The starting design is a helical minibinder of 82 residues that has no reliably predicted position on its target, a KTSC domain-containing protein from Alteribacter. All structures and binding effects described here are computed, not measured.

Target sequence: MEMEFVQINDQQVKSLAYDDMNQQLHVRYQNGEYLVYYGVKKADYVALQGTADTAGFIDSKIALDYRSERMN

Starting binder sequence: MPSREEIREAMRVVDEYIDRMDREEIRELIREVAEIAPGARPLEEIEGVDMAKAALYIHIFNALSSGQLELFRRIMRIVRSR

Co-folded model of the target and the binder:
């Protein structure tokens, strides 16, 4: 399966990828961190793409609702 | 600045109201919110409860994170009017 990272214009978030089949949100940060959030509903990913503050939305919604794992 | 808990609660309220609405009510809600909050998604792209929630999450988060508390209150008033 191919998953494509979308570049984000944000001071903290570098890029996002959403694996729809497995409901996993991949977040690459400008500081080099790479996290995966599990069980992320499509609506939350769509909202994340539409917000003006990507890192803030992750902190206030995604991180509170979903478990994560640092991949690096 | 609103706390993460305040944002989460607002989104929970949206979830409860959207879950009780039919498709036509959701379209009207989104249209009303779009009239006061720029950047609303086009109606033809709202194809279900999940997409309606996404549109409202965006508006609520953007209003709160930018300190536009009056806009936030107006959005929530529209949601609760249903």
């Amino acid at each position: 399966m191919e998953m494509e990272f979308v570049q984000i214009n944000d001071q903290q978030v570098k890029s996002l990828a959403y694996d729809d089949m497995n409901q996993q949100l991949h977040v690459r940060y400008q500081n080099g961190e790479y996290l995966v959030y599990y069980g992320v509903k499509k609506a939350d990913y769509v909202a994340l793409q539409g917000t003006a503050d990507t890192a803030g939305f992750i902190d206030s919604k995604i991180a509170l609702d979903y478990r994560s794992e640092r991949m690096n | 600045m609103p706390s993460r808990e305040e944002i989460r609660e607002a989104m929970r309220v949206v979830d409860e109201y959207i879950d009780r609405m039919d498709r036509e009510e959701i379209r009207e809600l989104i249209r009303e919110v779009a009239e006061i909050a720029p950047g609303a998604r086009p109606l033809e792209e709202i194809e279900g409860v999940d997409m309606a929630k996404a549109a409202l999450y965006i508006h609520i988060f953007n209003a709160l994170s930018s300190g536009q508390l009056e806009l936030f209150r107006r959005i929530m008033r529209i949601v609760r009017s249903r």

Each trial alters the binder and is compared with the reference, the best design so far.

## Trial 1: positions 4, 54 and 58

Changing arginine 4 to lysine, alanine 54 to valine and isoleucine 58 to methionine gives a predicted loss. These replacements conserve charge and hydrophobic character, and neither design docks reliably enough for contacts to explain the difference.

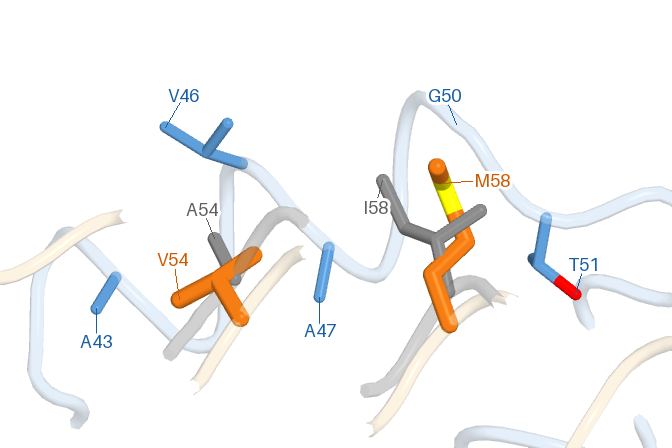
Alanine 54 to valine and isoleucine 58 to methionine, with old side chains gray, new ones orange, and target Ala43, Val46, Ala47, Gly50 and Thr51 blue. These views use one predicted model apiece and draw its polar contacts as dashes; some don't hold up in repeat predictions, and the text doesn't count them.

## Trial 2: position 17

Tyrosine 17 to glutamate leaves predicted affinity essentially unchanged. Exchanging a ring for an acid in helix 1 does not settle the binder's placement, and the starting design remains the reference.

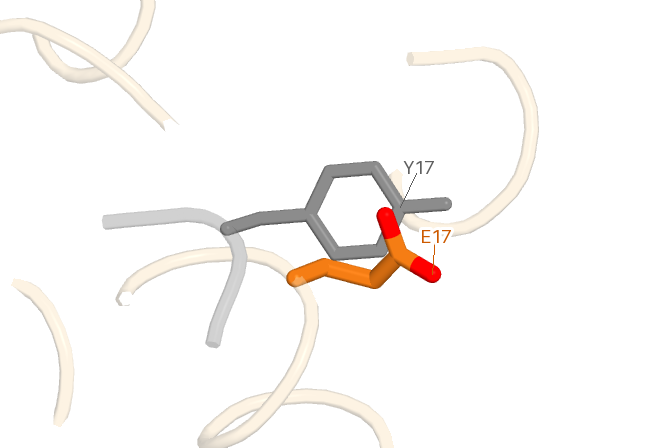
Tyrosine 17 to glutamate, with no target residue close enough to draw.

## Trial 3: position 54

Alanine 54 to methionine is predicted to be harmful. Docking remains uncertain with this longer side chain in helix 4, so the cause is unclear.

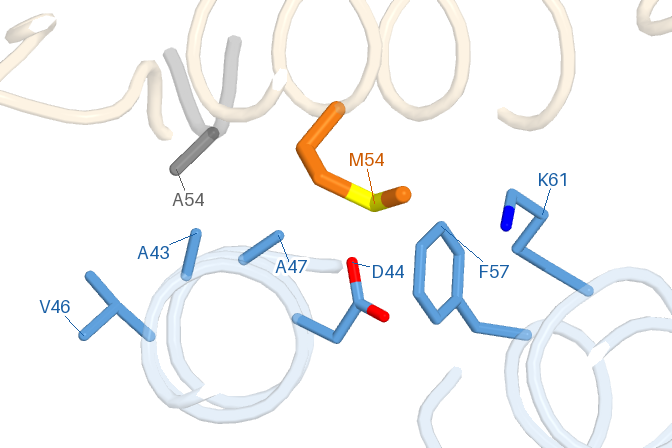
Alanine 54 to methionine, with target residues including Ala43, Val46 and Ala47.

## Trial 4: position 15

Aspartate 15 to threonine gives a large predicted gain and is carried forward. The binder now takes a defined position, with its Thr15, in helix 1, resting against target Lys61 and Leu64. Threonine probably suits their hydrocarbon surfaces better than aspartate, which is costly to shield from water and might also be repelled by target Asp65.

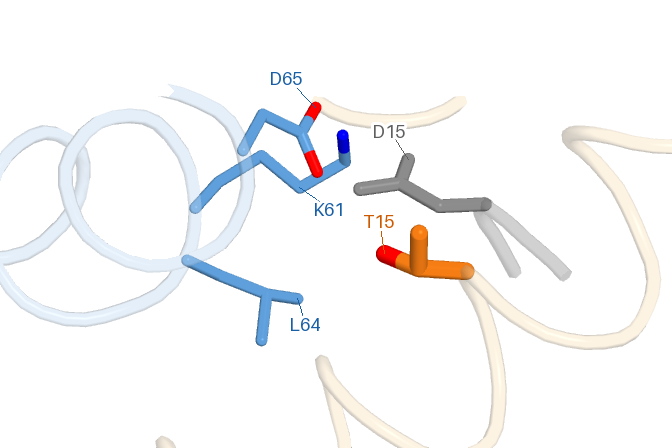
Aspartate 15 to threonine beside target Lys61, Leu64 and Asp65, with the old binder superimposed on the new pose.

## Trial 5: positions 19, 58 and 61

With aspartate 19 to tyrosine, isoleucine 58 to threonine and phenylalanine 61 to arginine, predicted affinity falls sharply. Binder Ile58 lies against target Ala47, Gly50, Thr51 and Phe57, which the smaller, polar threonine only grazes. Binder Met11 and Thr15 also lose packing contacts.

Some changes look favorable: Tyr19 removes a negative charge near target Asp65, and binder Arg61 and Arg4 form salt bridges with target Asp53. The lost packing may outweigh these benefits, although no replacement is tested alone.

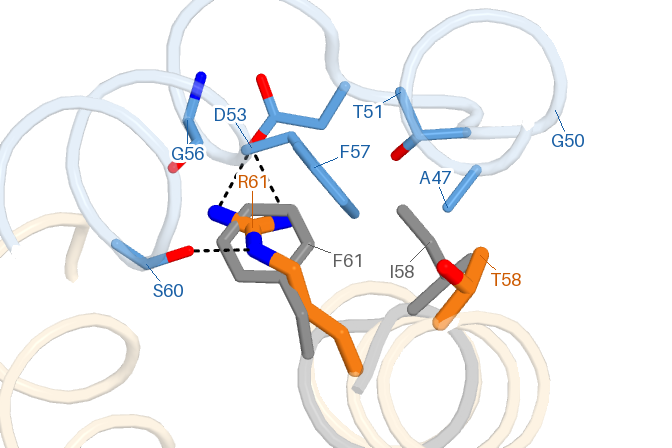
Phenylalanine 61 to arginine and isoleucine 58 to threonine, with target residues including Ala47, Asp53 and Phe57.

## Trial 6: positions 12, 62 and 65

Arginine 12 to tyrosine, asparagine 62 to glutamate and serine 65 to threonine together bring a large predicted loss. In the reference, Arg12 contacts target Leu64, Asn62 hydrogen-bonds to target Thr51 and the Gly50 backbone, and Ser65 just reaches target Asp53. The variant no longer docks reliably. Glutamate may fit poorly because it is longer than asparagine and lacks its hydrogen-bond donor, but the other replacements could contribute.

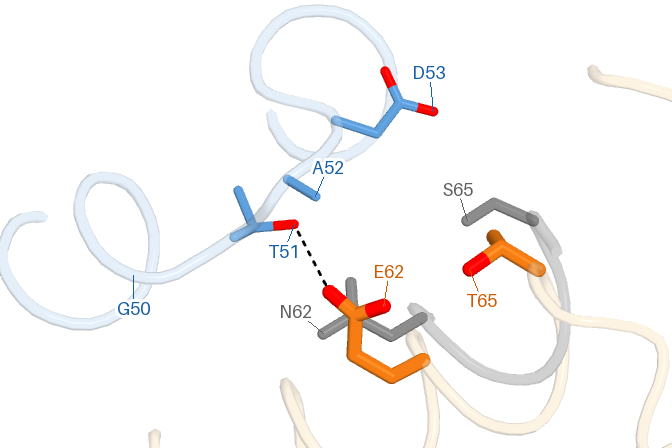
Asparagine 62 to glutamate and serine 65 to threonine near target Gly50, Thr51, Ala52 and Asp53.

## Trial 7: position 52

Alanine 52 to leucine is predicted to be helpful and enters the reference. Neither side chain makes a lasting target contact, though binder Arg4 gains a hydrogen bond to target Gln12. The effect is presumably indirect, perhaps through the seating of helix 4 within the binder.

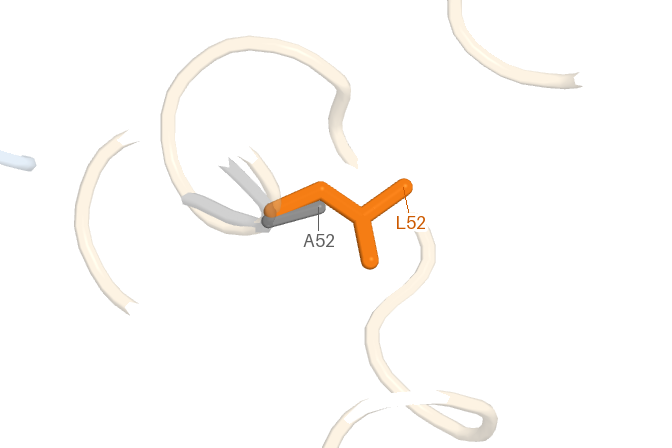
Alanine 52 to leucine, with no target residue near enough to show.

## Trial 8: positions 11, 61 and 65

Changing methionine 11 to phenylalanine, phenylalanine 61 to aspartate and serine 65 to aspartate makes the design far less likely to bind, by the model. Its placement becomes uncertain. The reference sets Met11 against target Ser60 and Lys61, and Phe61 against target Asp53, Gly56 and Phe57, while its Ser65 hydrogen-bonds to that same Asp53. Two new acids beside a target acid plausibly cause repulsion, though the added ring at binder position 11 may also interfere.

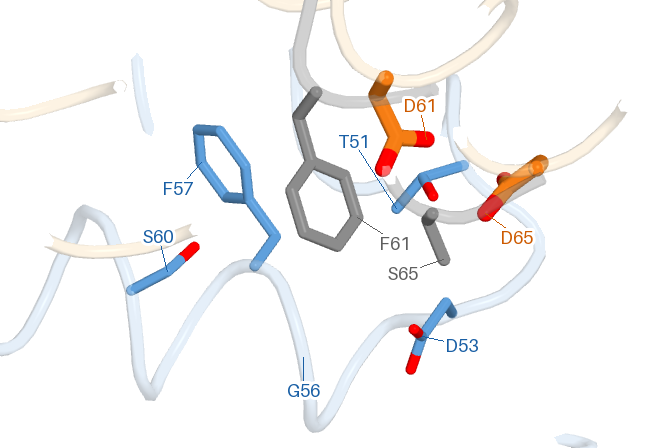
Phenylalanine 61 and serine 65 to aspartate, overlaid on the earlier pose near target Asp53, Gly56 and Phe57.

## Trial 9: positions 7, 54 and 57

Isoleucine 7 to glutamate, alanine 54 to lysine and tyrosine 57 to alanine are predicted to be very harmful together. Beforehand, binder Ile7 skims target Ser60, Ala54 meets target Ala43, and Tyr57 lies against target Phe57 and Lys61. Afterwards, no dependable complex emerges. Adding charges at nonpolar positions and removing an aromatic contact are both possible causes.

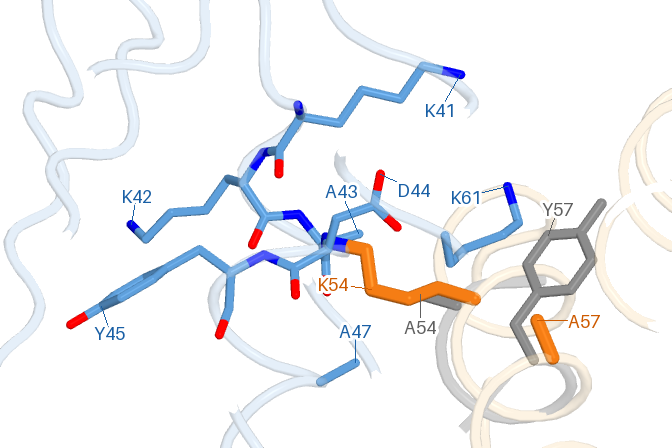
Alanine 54 to lysine and tyrosine 57 to alanine, overlaid on the earlier pose with target residues including Ala43 and Lys61.

## Trial 10: positions 4, 54 and 55

After arginine 4 to leucine, alanine 54 to valine and alanine 55 to lysine, predicted affinity falls steeply. The binder loses its defined position. Leucine cannot reproduce Arg4's hydrogen bond to target Gln12 or its salt bridge with target Asp59. Larger side chains may also crowd the places where binder Ala54 meets target Ala43 and binder Ala55 brushes target Ala47.

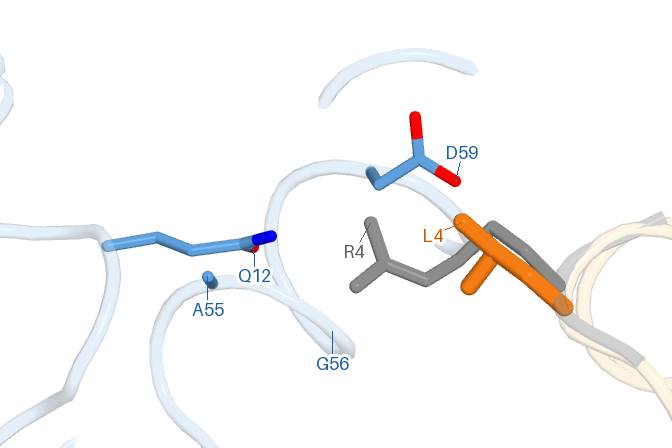
Arginine 4 to leucine, overlaid on the earlier pose beside target Gln12, Ala55, Gly56 and Asp59.

## Trial 11: positions 12, 15 and 61

Combining arginine 12 to methionine, threonine 15 to alanine and phenylalanine 61 to methionine produces a large predicted loss. Docking again becomes unreliable. In the reference, Arg12 and Thr15 both contact target Leu64, Thr15 also meets target Lys61, and Phe61 covers the surface around target Gly56. Both contacting helices are altered at once, so the effects cannot be separated.

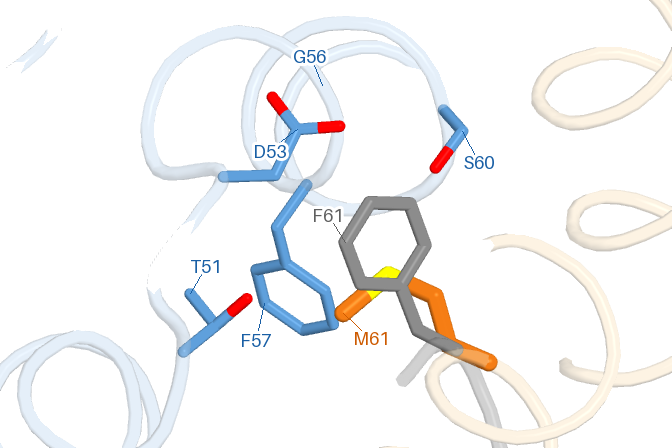
Phenylalanine 61 to methionine, overlaid on the earlier pose near target Asp53, Gly56 and Phe57.

## Trial 12: positions 58, 61 and 62

With isoleucine 58 to methionine, phenylalanine 61 to histidine and asparagine 62 to aspartate, predicted affinity rises, and all three are carried forward. Binder Met58 retains isoleucine's packing partners. His61 preserves the ring contacts and adds a hydrogen bond to the backbone of target Phe57. Asp62 still hydrogen-bonds to target Thr51, while its backbone partner shifts from target Gly50 to Ala52.

Elsewhere, binder Tyr57 gains hydrogen bonds to target Ser60, whereas binder Arg8, Met11 and Thr15 give up some packing. The combination probably benefits from adding polar bonds while keeping helix 4 closely fitted.

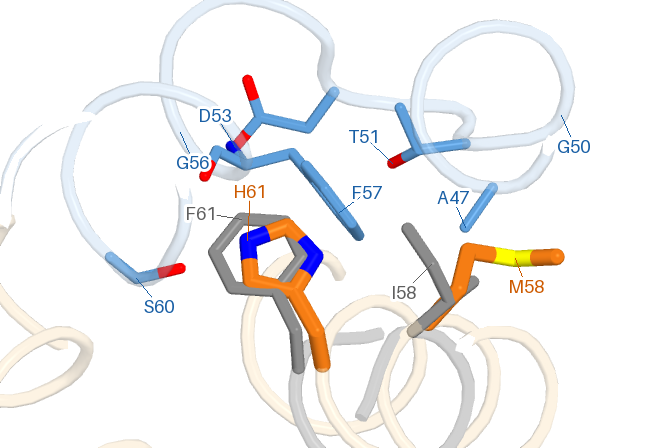
Phenylalanine 61 to histidine and isoleucine 58 to methionine, with target residues including Ala47, Thr51, Asp53 and Phe57.

## Trial 13: positions 46, 57 and 70

Isoleucine 46 to valine, tyrosine 57 to alanine and glutamate 70 to aspartate make the design less likely to bind, by the model. Binder Ala57 still touches target Lys61, but loses tyrosine's contact with target Phe57 and its hydrogen bonds to target Ser60. This is the likeliest cause, since binder positions 46, in a loop, and 70, in helix 5, make no persistent target contact. Indirect effects from them remain possible.

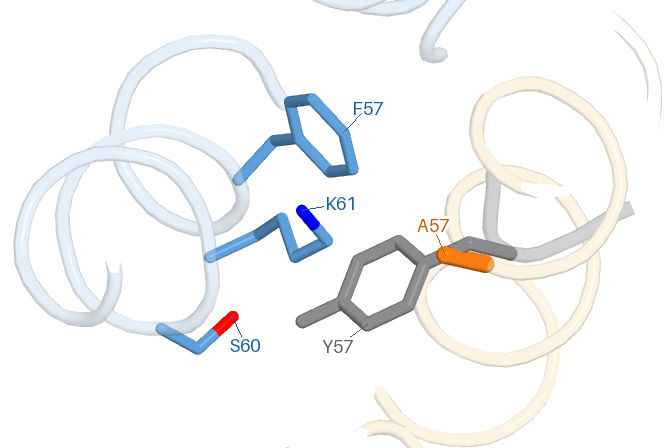
Tyrosine 57 to alanine beside target Phe57, Ser60 and Lys61.

## Trial 14: position 66

Serine 66 to glycine is predicted to be harmless but offers no clear gain, so the reference stands. Neither residue consistently engages the target from this site in helix 4.

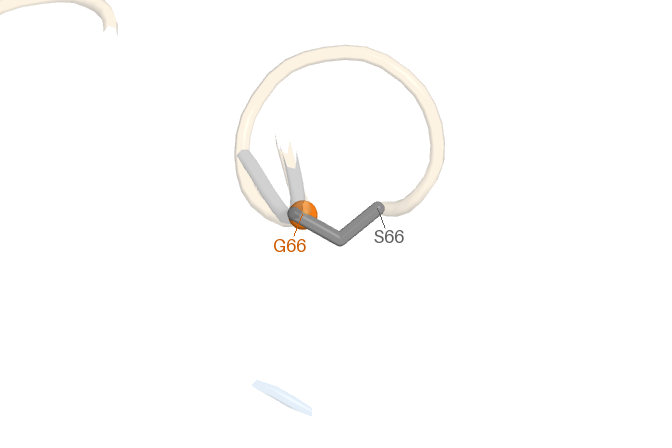
Serine 66 to glycine, with no target residue within drawing range.

## Trial 15: position 29

Leucine 29 to alanine results in a predicted loss. Target contacts do not explain it, as this helix 2 position has no lasting ones before or after. The smaller side chain may weaken the binder's internal packing.

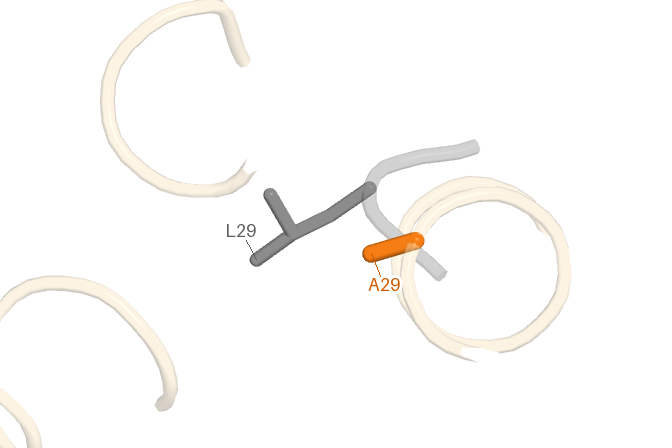
Leucine 29 to alanine, with no target residue close enough to appear.

## Trial 16: position 59

With histidine 59 to phenylalanine, predicted affinity stays about level, and the replacement is not kept. Although adjacent to binder Met58, neither ring maintains contact with the target.

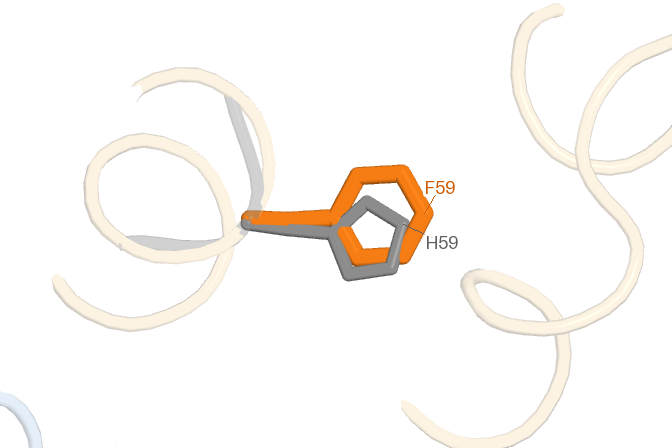
Histidine 59 to phenylalanine, with the target too distant to draw.

## The final design and the target's preferences

The best design is the reference established in trial 12, a large predicted gain over the start. It carries aspartate 15 to threonine, alanine 52 to leucine, isoleucine 58 to methionine, phenylalanine 61 to histidine and asparagine 62 to aspartate.

Final binder sequence: MPSREEIREAMRVVTEYIDRMDREEIRELIREVAEIAPGARPLEEIEGVDMLKAALYMHIHDALSSGQLELFRRIMRIVRSR

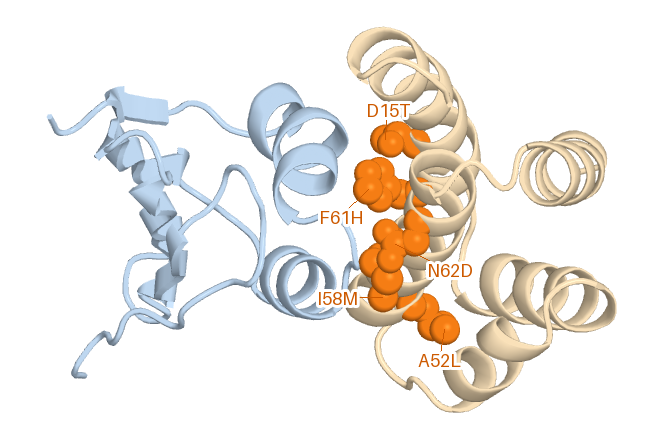
The final complex, with the target pale blue, the binder pale orange and side chains that differ from the start as orange spheres.

The predictions favor an interface carried mainly by binder helix 4. Its Met51 and small Ala54 meet target Ala43, while a sizeable hydrophobic residue at 58 covers target Ala47, Gly50, Thr51 and Phe57. Rings that also hydrogen-bond, binder Tyr57 and His61, both lie against target Phe57. Short polar side chains complete this face, with binder Asp50, Asp62 and Ser65 engaging target Lys41, Thr51 and Asp53, respectively.

From binder helix 1, Arg4 and Arg8 form salt bridges with target Asp53 and Asp59, and Met11 rests on target Ser60. Binder Thr15 and Leu52 each bring a predicted gain as single replacements, although neither is among the final interface's main contacts.

The predictions disfavor aspartate at binder position 15, alanine at 29 and, in the starting design, methionine at 54. Less certainly, because the evidence comes from combined replacements, they also favor keeping Arg4, leaving position 54 small, preserving bulk at 57 and 58 and a ring at 61, and avoiding acids at 61 and 65, beside target Asp53.